# Substitutions in a minibinder for a MerR family regulator

The target is a MerR family transcriptional regulator from Actinomycetota.

Target sequence: MKVTKGKRENPGMNPEGVNPEGTRKGFRKPKDEPLYVISVAARLADVHPQTLRIYERKGLLNPARVRNRRRYSEADIEQCRLIQELTQDMGINLAGVKMILDLQRSLEAMRRRVRALEEELEETRREMEERVRQVRESFRNDIVPVPRGELMLPRQANPFRSQTGFGVSPFPYPGNSPRSRS

Starting binder: SAFKKLLGRLLASAAESGNKKAAEIAQEYMTRLSEVESSSSLSKAEKRRKKREIAQDAIRLLLEAEEEERRR

Predicted structure:
Amino acid sequence: MKVTKGKRENPGMNPEGVNPEGTRKGFRKPKDEPLYVISVAARLADVHPQTLRIYERKGLLNPARVRNRRRYSEADIEQCRLIQELTQDMGINLAGVKMILDLQRSLEAMRRRVRALEEELEETRREMEERVRQVRESFRNDIVPVPRGELMLPRQANPFRSQTGFGVSPFPYPGNSPRSRS
Amino acid sequence: SAFKKLLGRLLASAAESGNKKAAEIAQEYMTRLSEVESSSSLSKAEKRRKKREIAQDAIRLLLEAEEEERRR
Repeated sequence: MKVTKGKRENPGMNPEGVNPEGTRKGFRKPKDEPLYVISVAARLADVHPQTLRIYERKGLLNPARVRNRRRYSEADIEQCRLIQELTQDMGINLAGVKMILDLQRSLEAMRRRVRALEEELEETRREMEERVRQVRESFRNDIVPVPRGELMLPRQANPFRSQTGFGVSPFPYPGNSPRSRS
Repeated sequence: SAFKKLLGRLLASAAESGNKKAAEIAQEYMTRLSEVESSSSLSKAEKRRKKREIAQDAIRLLLEAEEEERRR
């Protein structure tokens, strides 16, 4: 009677090329890459697989579907651990956890939008500065030596207090008088 | 801890979110957390407890500020 010895165990432990810290040579996989089936993800997060299904049903996790199976990313596993910490260590129910996670998502989206708008404004400012430089260079080359008009870019002085390019309404009338609108 | 990272991200995002009330809450509560951490008169356990209380209060206020902003 002969017993066939297949491959030895050690799933998830490769003899070589293993990155114990995950930072050795080569590229780090994006944390959003869907890698793990539910049984593996549950072990990595130290929860029962049904816990992951509950979190999905409650909108706390949104694992990808690959070949009609749930696949969990490293980010999903980290979020599962966060939910565990909020529920077990902070005593927050799942409805409260969802509110906190939605809050974080909303604030981060707003921060990204603000950042994108700031970058757009800076690009516009840079383009305007380049146009001014080009005008100044054409004036320096004496192509058209016209000493008046917009070729002179004066520093704003108080007599030009009507900087109404912004506010065409030269004066919104709500603060015309120094009321207690403070 | 994962919660400490979440709280730091919440407060940083709130400070830069464009919601003025949320930014004020974030700045105030980052200051309070720093004061508790640097205190020489509190034990480790007391610091942990106070930081938890401050964090819960900050989260509640941020939730209220976001809801108020959505109503506008």

All structures and outcomes here are computed predictions, and none comes from an experiment.

## E66->Y

Binder E66, in helix 3, rests against target L103 and hydrogen-bonds to target S106. What does tyrosine do in its place?

Computed binding goes down, so the starting binder remains the working design. Y66 touches target L103 and L107, but the S106 bond disappears and binder F3 and L10 lose contacts. These losses may outweigh new contacts around target M90.

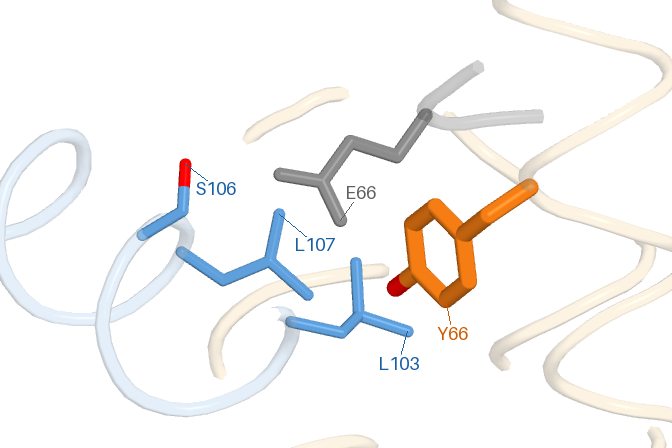
E66->Y near target L103, S106 and L107, with the old side chain gray, the new one orange and target residues blue. Each close-up shows one of several predicted models, with close polar atoms joined by dashes; some don't hold up in repeat predictions, and the text doesn't count them.

## F3->T

In helix 1, binder F3 lies against target E85, L86 and M90, and its backbone hydrogen-bonds to E85. How does threonine compare?

The variant is inferior by the score. T3 adds a hydrogen bond to target E85 but no longer reaches L86, suggesting that a polar contact cannot replace the ring's hydrophobic fit.

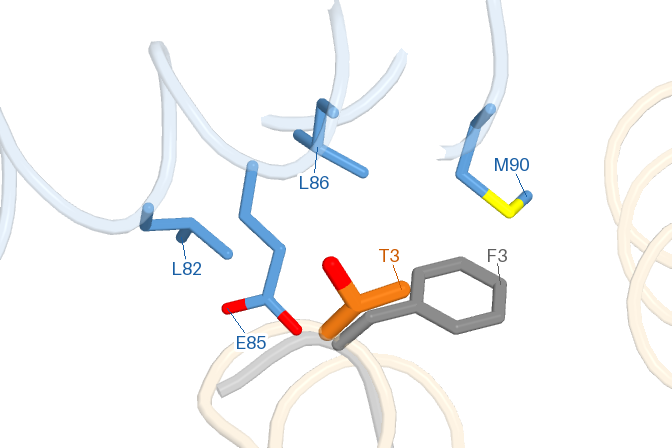
F3->T beside target L82, E85, L86 and M90.

## E16->N

Binder E16, in helix 1, leans on target R111 and forms a salt bridge with it. What happens with asparagine?

Computed binding goes down sharply. The shorter, neutral N16 still touches target R111 but cannot form the salt bridge, which is probably the main cost.

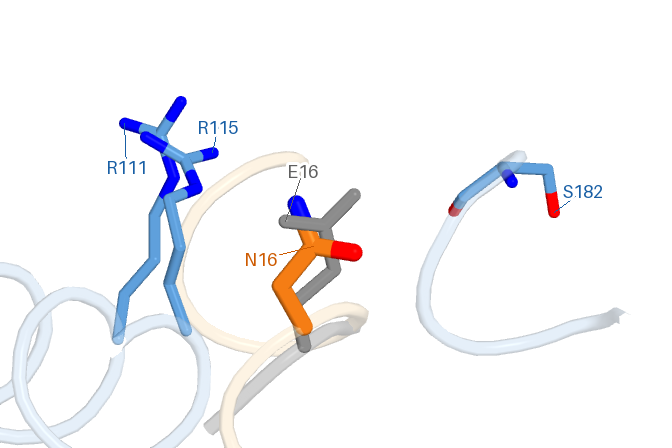
E16->N with target R111, R115 and S182.

## L6->S

Binder L6, in helix 1, sits against target L82 and Q104. How does a small, polar serine fare there?

It is far inferior by the score, and the binder cannot be placed reliably on the target. Leucine's nonpolar bulk probably helps seat the helix.

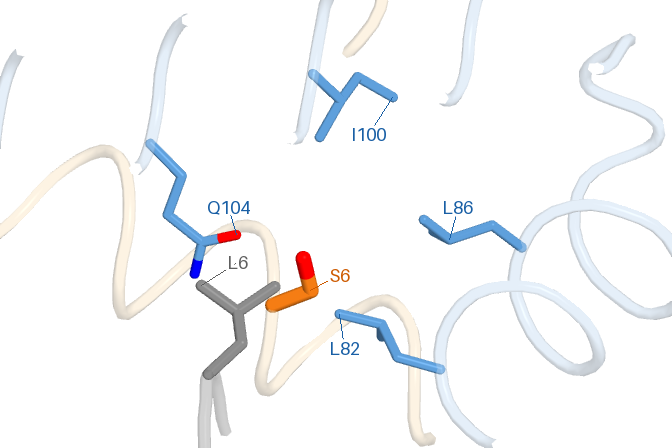
L6->S among target L82, L86, I100 and Q104.

## S13->T

Binder S13, in helix 1, touches target L107 and hydrogen-bonds to target E108. What difference does threonine's extra methyl group make?

Computed binding goes down. T13 touches target L107, E108 and R111 but lacks the hydrogen bond. The branch may turn its hydroxyl away from the carboxylate.

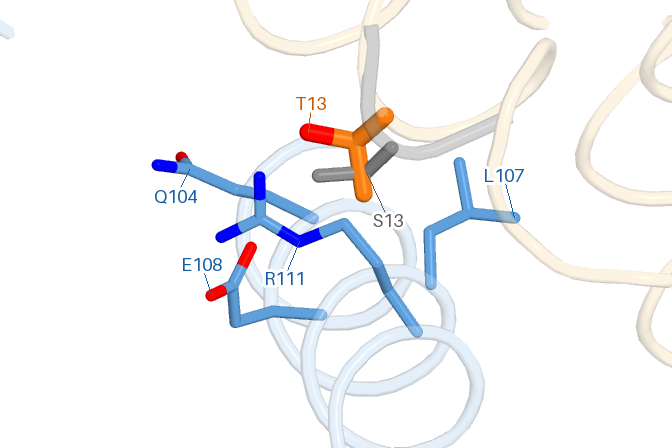
S13->T facing target Q104, L107, E108 and R111.

## E16->L

What if binder E16, which both touches target R111 and pairs with its charge, becomes leucine?

The variant is far inferior by the score, and its position on the target is uncertain. Like asparagine, leucine removes the negative charge, which points again to the salt bridge.

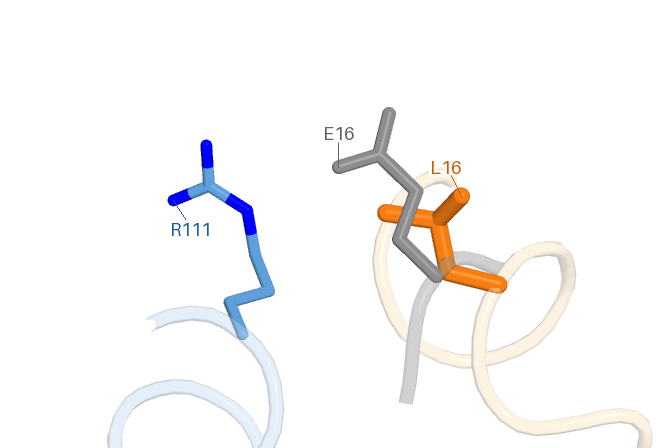
E16->L next to target R111.

## F3->M

How does methionine, hydrophobic and flexible, serve in place of binder F3 against target E85, L86 and M90?

Computed binding goes down steeply, and no dependable arrangement of the complex emerges. Hydrophobicity alone seems insufficient, so the shape of the phenyl ring may matter.

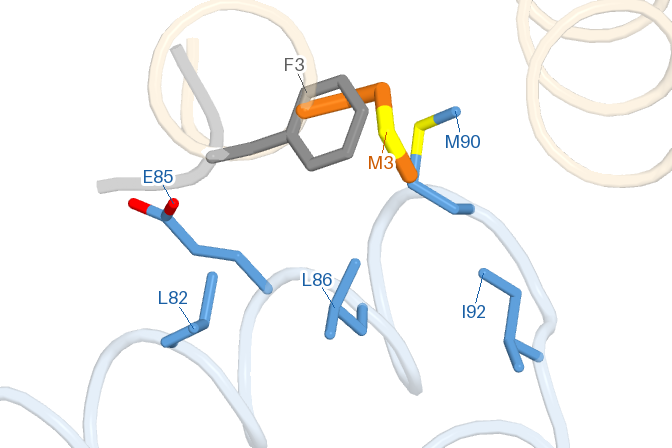
F3->M with target L82, E85, L86, M90 and I92.

## L6->R

What follows when binder L6, the neighbor of target L82 and Q104, becomes a long, charged arginine?

The variant is far inferior by the score, with a placement too uncertain to reveal contacts. Together with serine, it suggests that this largely hydrophobic spot tolerates polar side chains poorly, whether short or long.

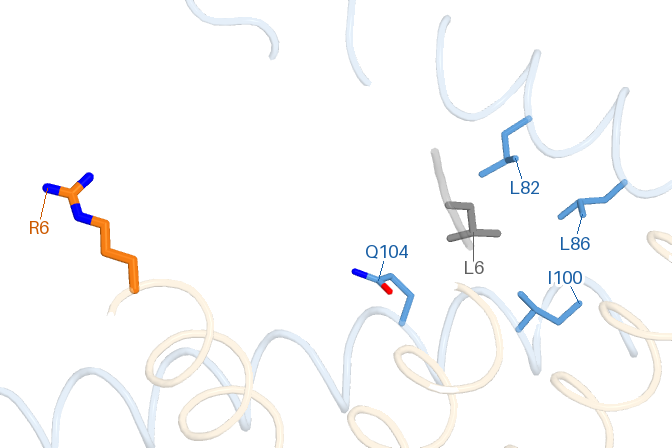
L6->R laid onto the earlier design's pose, with target L82, L86, I100 and Q104.

## I59->V

Binder I59, in helix 3, rests on target I100. What is the effect of valine, one carbon smaller?

Computed binding goes up, and this variant becomes the working design. V59 touches target I92, while binder L10 reaches target I100. Binder A55 now meets target M90, and binder Q56 hydrogen-bonds to that residue's backbone. Some contacts lapse, including the bond from binder E66 to target S106. The smaller side chain may let helix 3 settle better around target M90 and I92.

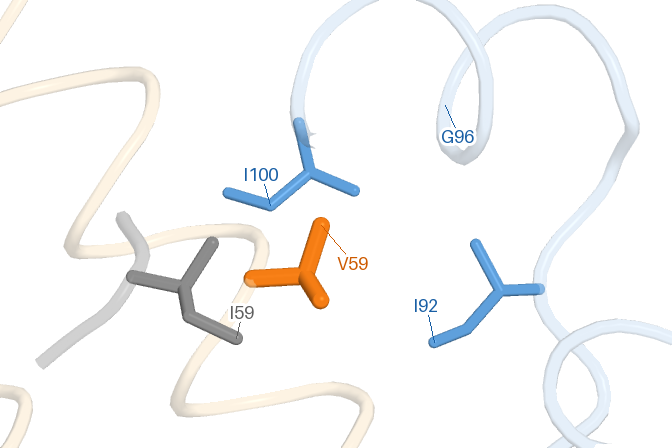
I59->V near target I92, G96 and I100.

## F3->T alongside V59

In the new working design, binder F3 touches target L86 and M90 and keeps its backbone bond to target E85. How does threonine fare in this setting?

It is far inferior by the score. T3 again gains a hydrogen bond to target E85 and misses L86. The recently gained contacts of binder L10, A55 and V59 also vanish, so that arrangement may depend on the ring.

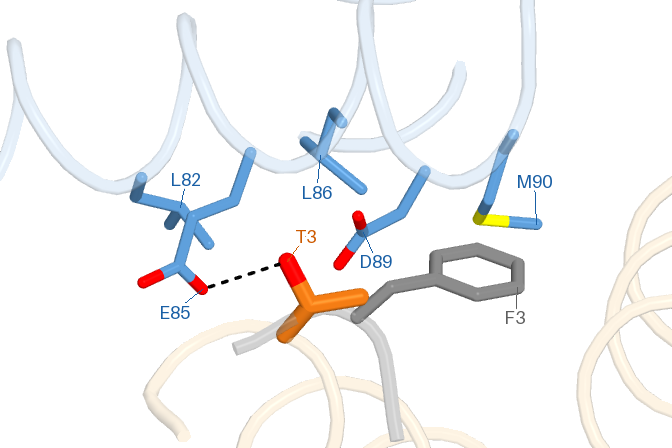
F3->T with target L82, E85, L86, D89 and M90.

## S13->A

Binder S13 now hydrogen-bonds to target Q104 and E108 while touching target L107. What happens when alanine removes its hydroxyl?

Computed binding goes down by a wide margin. A13 lies against target L107 and E108 but makes neither hydrogen bond, and binder L10 loses its backbone bond to target Q104. The hydroxyl appears to matter beyond serine's small size.

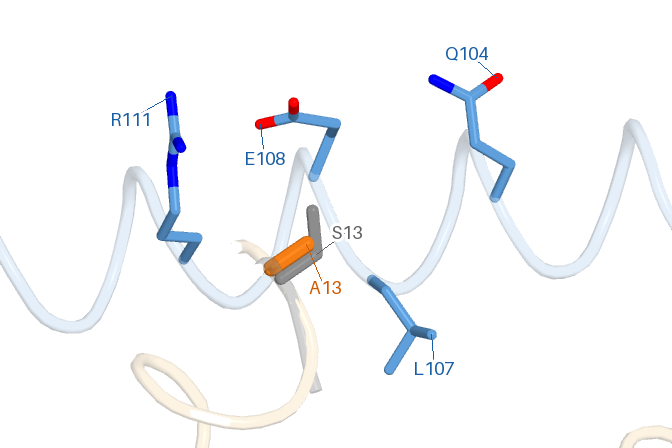
S13->A beside target Q104, L107, E108 and R111.

## L10->I

Binder L10, in helix 1, contacts target I100 and Q104, with a backbone hydrogen bond to the latter. How does its isomer isoleucine compare?

The variant is superior by the score and becomes the working design, carrying both I10 and V59. I10 touches the same two target residues without the backbone bond. These contacts do not explain the gain, though branching nearer the backbone may fit the surface better.

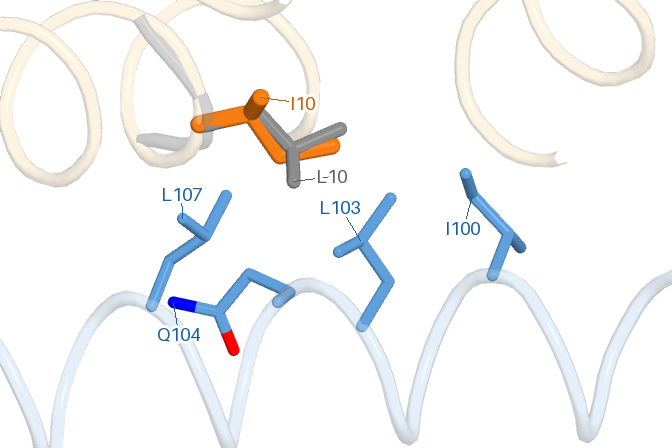
L10->I among target I100, L103, Q104 and L107.

## R70->K

Binder R70, near the end of helix 3, has no lasting contact with the target. What does lysine change?

Computed binding stays about the same, and the substitution is not kept. K70 makes no persistent contact either, and it preserves the charge, which likely explains the indifference.

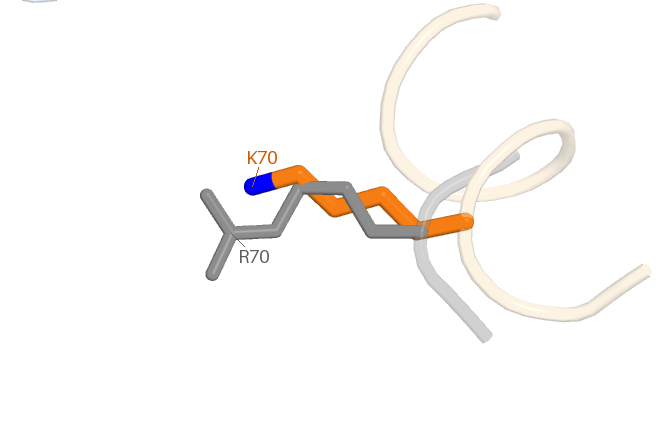
R70->K, with no target residue close enough to draw.

## A2->R

Binder A2, at the start of helix 1, touches target L82 and bonds through its backbone to target E85. What does arginine bring?

The variant is about level by the score, so A2 stays. R2 keeps those contacts and adds salt bridges to target E78 and E85. However, it lies against the positively charged target R81, and binder L6 loses touch with target L82. Gains and costs may cancel.

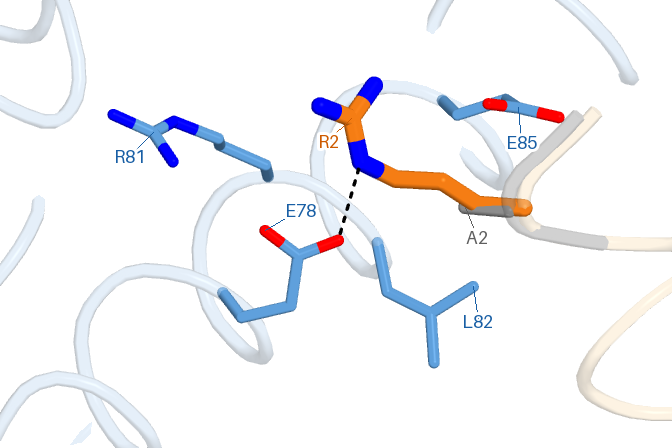
A2->R near target E78, R81, L82 and E85.

## L62->A

Binder L62, in helix 3, lies against target I100 in the working design. What comes of trimming it to alanine?

Computed binding goes down greatly. A62 only grazes target L103, and binder L63 also loses target I100. Leaving that hydrophobic side chain less covered probably costs more than new contacts with target G91 and G96 return.

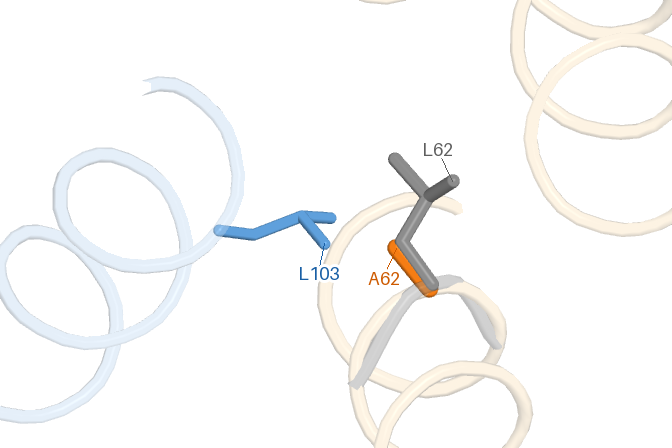
L62->A near target L103, with the old binder laid onto the new pose.

## S13->P

Binder S13 currently touches target L107 and R111 and hydrogen-bonds to target E108. How does proline behave here?

It is far inferior by the score. P13 merely brushes target R111, and binder E16 loses its salt bridge to that residue. Proline lacks both a hydroxyl and a backbone NH, so it likely distorts helix 1 as well as removing the bond to target E108.

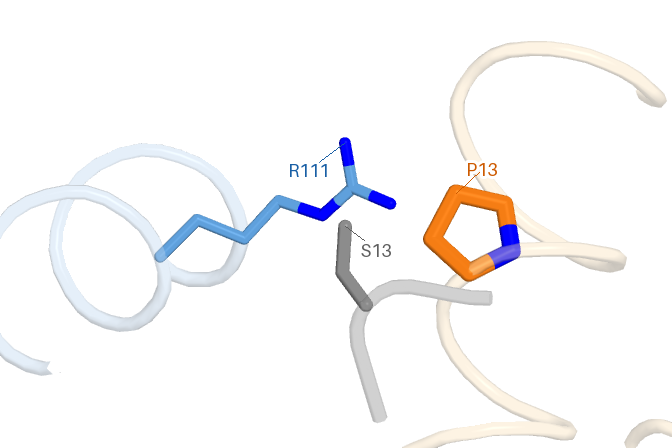
S13->P near target R111, with the old binder laid onto the new pose.

## S13->K

What if lysine replaces binder S13, the hydrogen-bond partner of negatively charged target E108?

Computed binding goes down. K13 touches target Q104, L107, E108 and R111, yet forms neither a salt bridge nor a hydrogen bond with E108. Every replacement tried here loses that bond, suggesting that serine places its hydroxyl especially well.

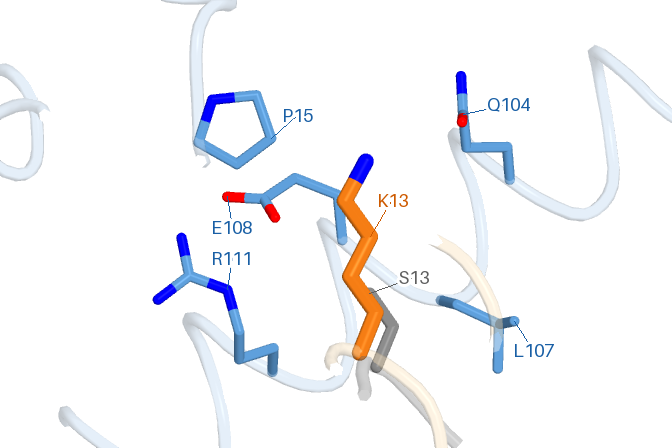
S13->K with target P15, Q104, L107, E108 and R111.

## F3->W

Binder F3 sets its ring against target L86 and M90. How does the larger aromatic tryptophan do?

The variant is inferior by the score, and F3 stays. W3 keeps both contacts and the backbone bond to target E85, so the contacts leave the decline unexplained. The bigger ring may fit less comfortably.

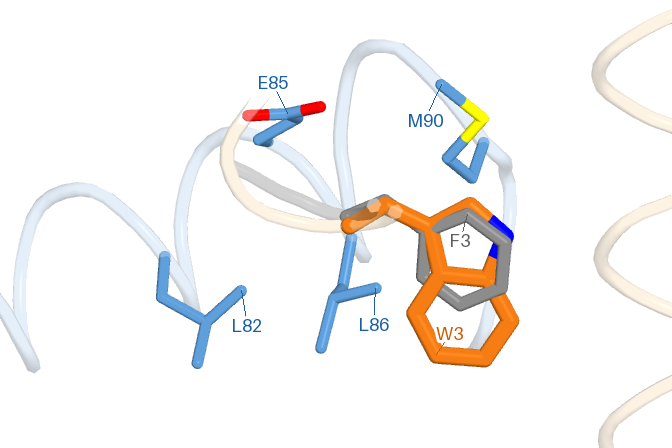
F3->W beside target L82, E85, L86 and M90.

## The design with L10->I and I59->V

The best design overall carries L10->I and I59->V. It is far superior to the starting binder by the score, and its interface is predicted with confidence.

Final sequence: SAFKKLLGRILASAAESGNKKAAEIAQEYMTRLSEVESSSSLSKAEKRRKKREIAQDAVRLLLEAEEEERRR

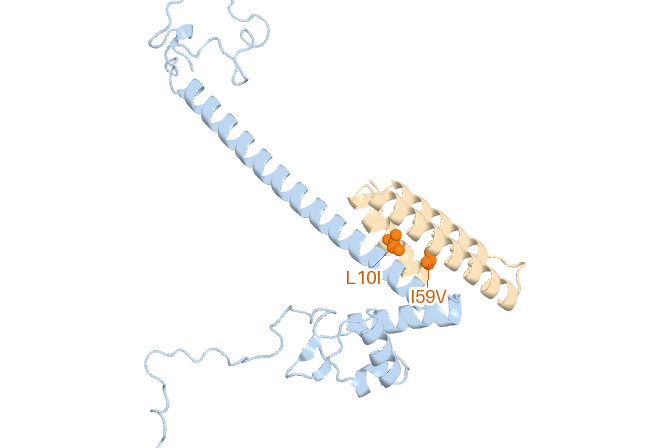
The whole final complex, with the target pale blue, the binder pale orange and the side chains changed by L10->I and I59->V as orange spheres.

## What does this target want from a binder?

The predictions favor well-fitted nonpolar side chains over target L82, L86, M90, I92 and I100. On binder helix 1, that means phenylalanine at 3, leucine at 6 and isoleucine at 10. On helix 3, it means valine at 59 and leucine's bulk at 62. Target I100 is central, touched by binder L6, I10, V59, L62 and L63.

They also favor two polar anchors on the binder: serine at 13 to hydrogen-bond with target E108, and glutamate at 16 to pair with target R111 and R115. At binder position 66, glutamate is preferred to tyrosine, while positions 2 and 70 tolerate the substitutions tried.

The predictions argue against polar residues at binder position 6, neutral ones at 16, alanine at 62, and replacing F3 or S13. Extra contacts alone do not ensure higher computed binding, and both gains here come from subtle changes in hydrophobic shape.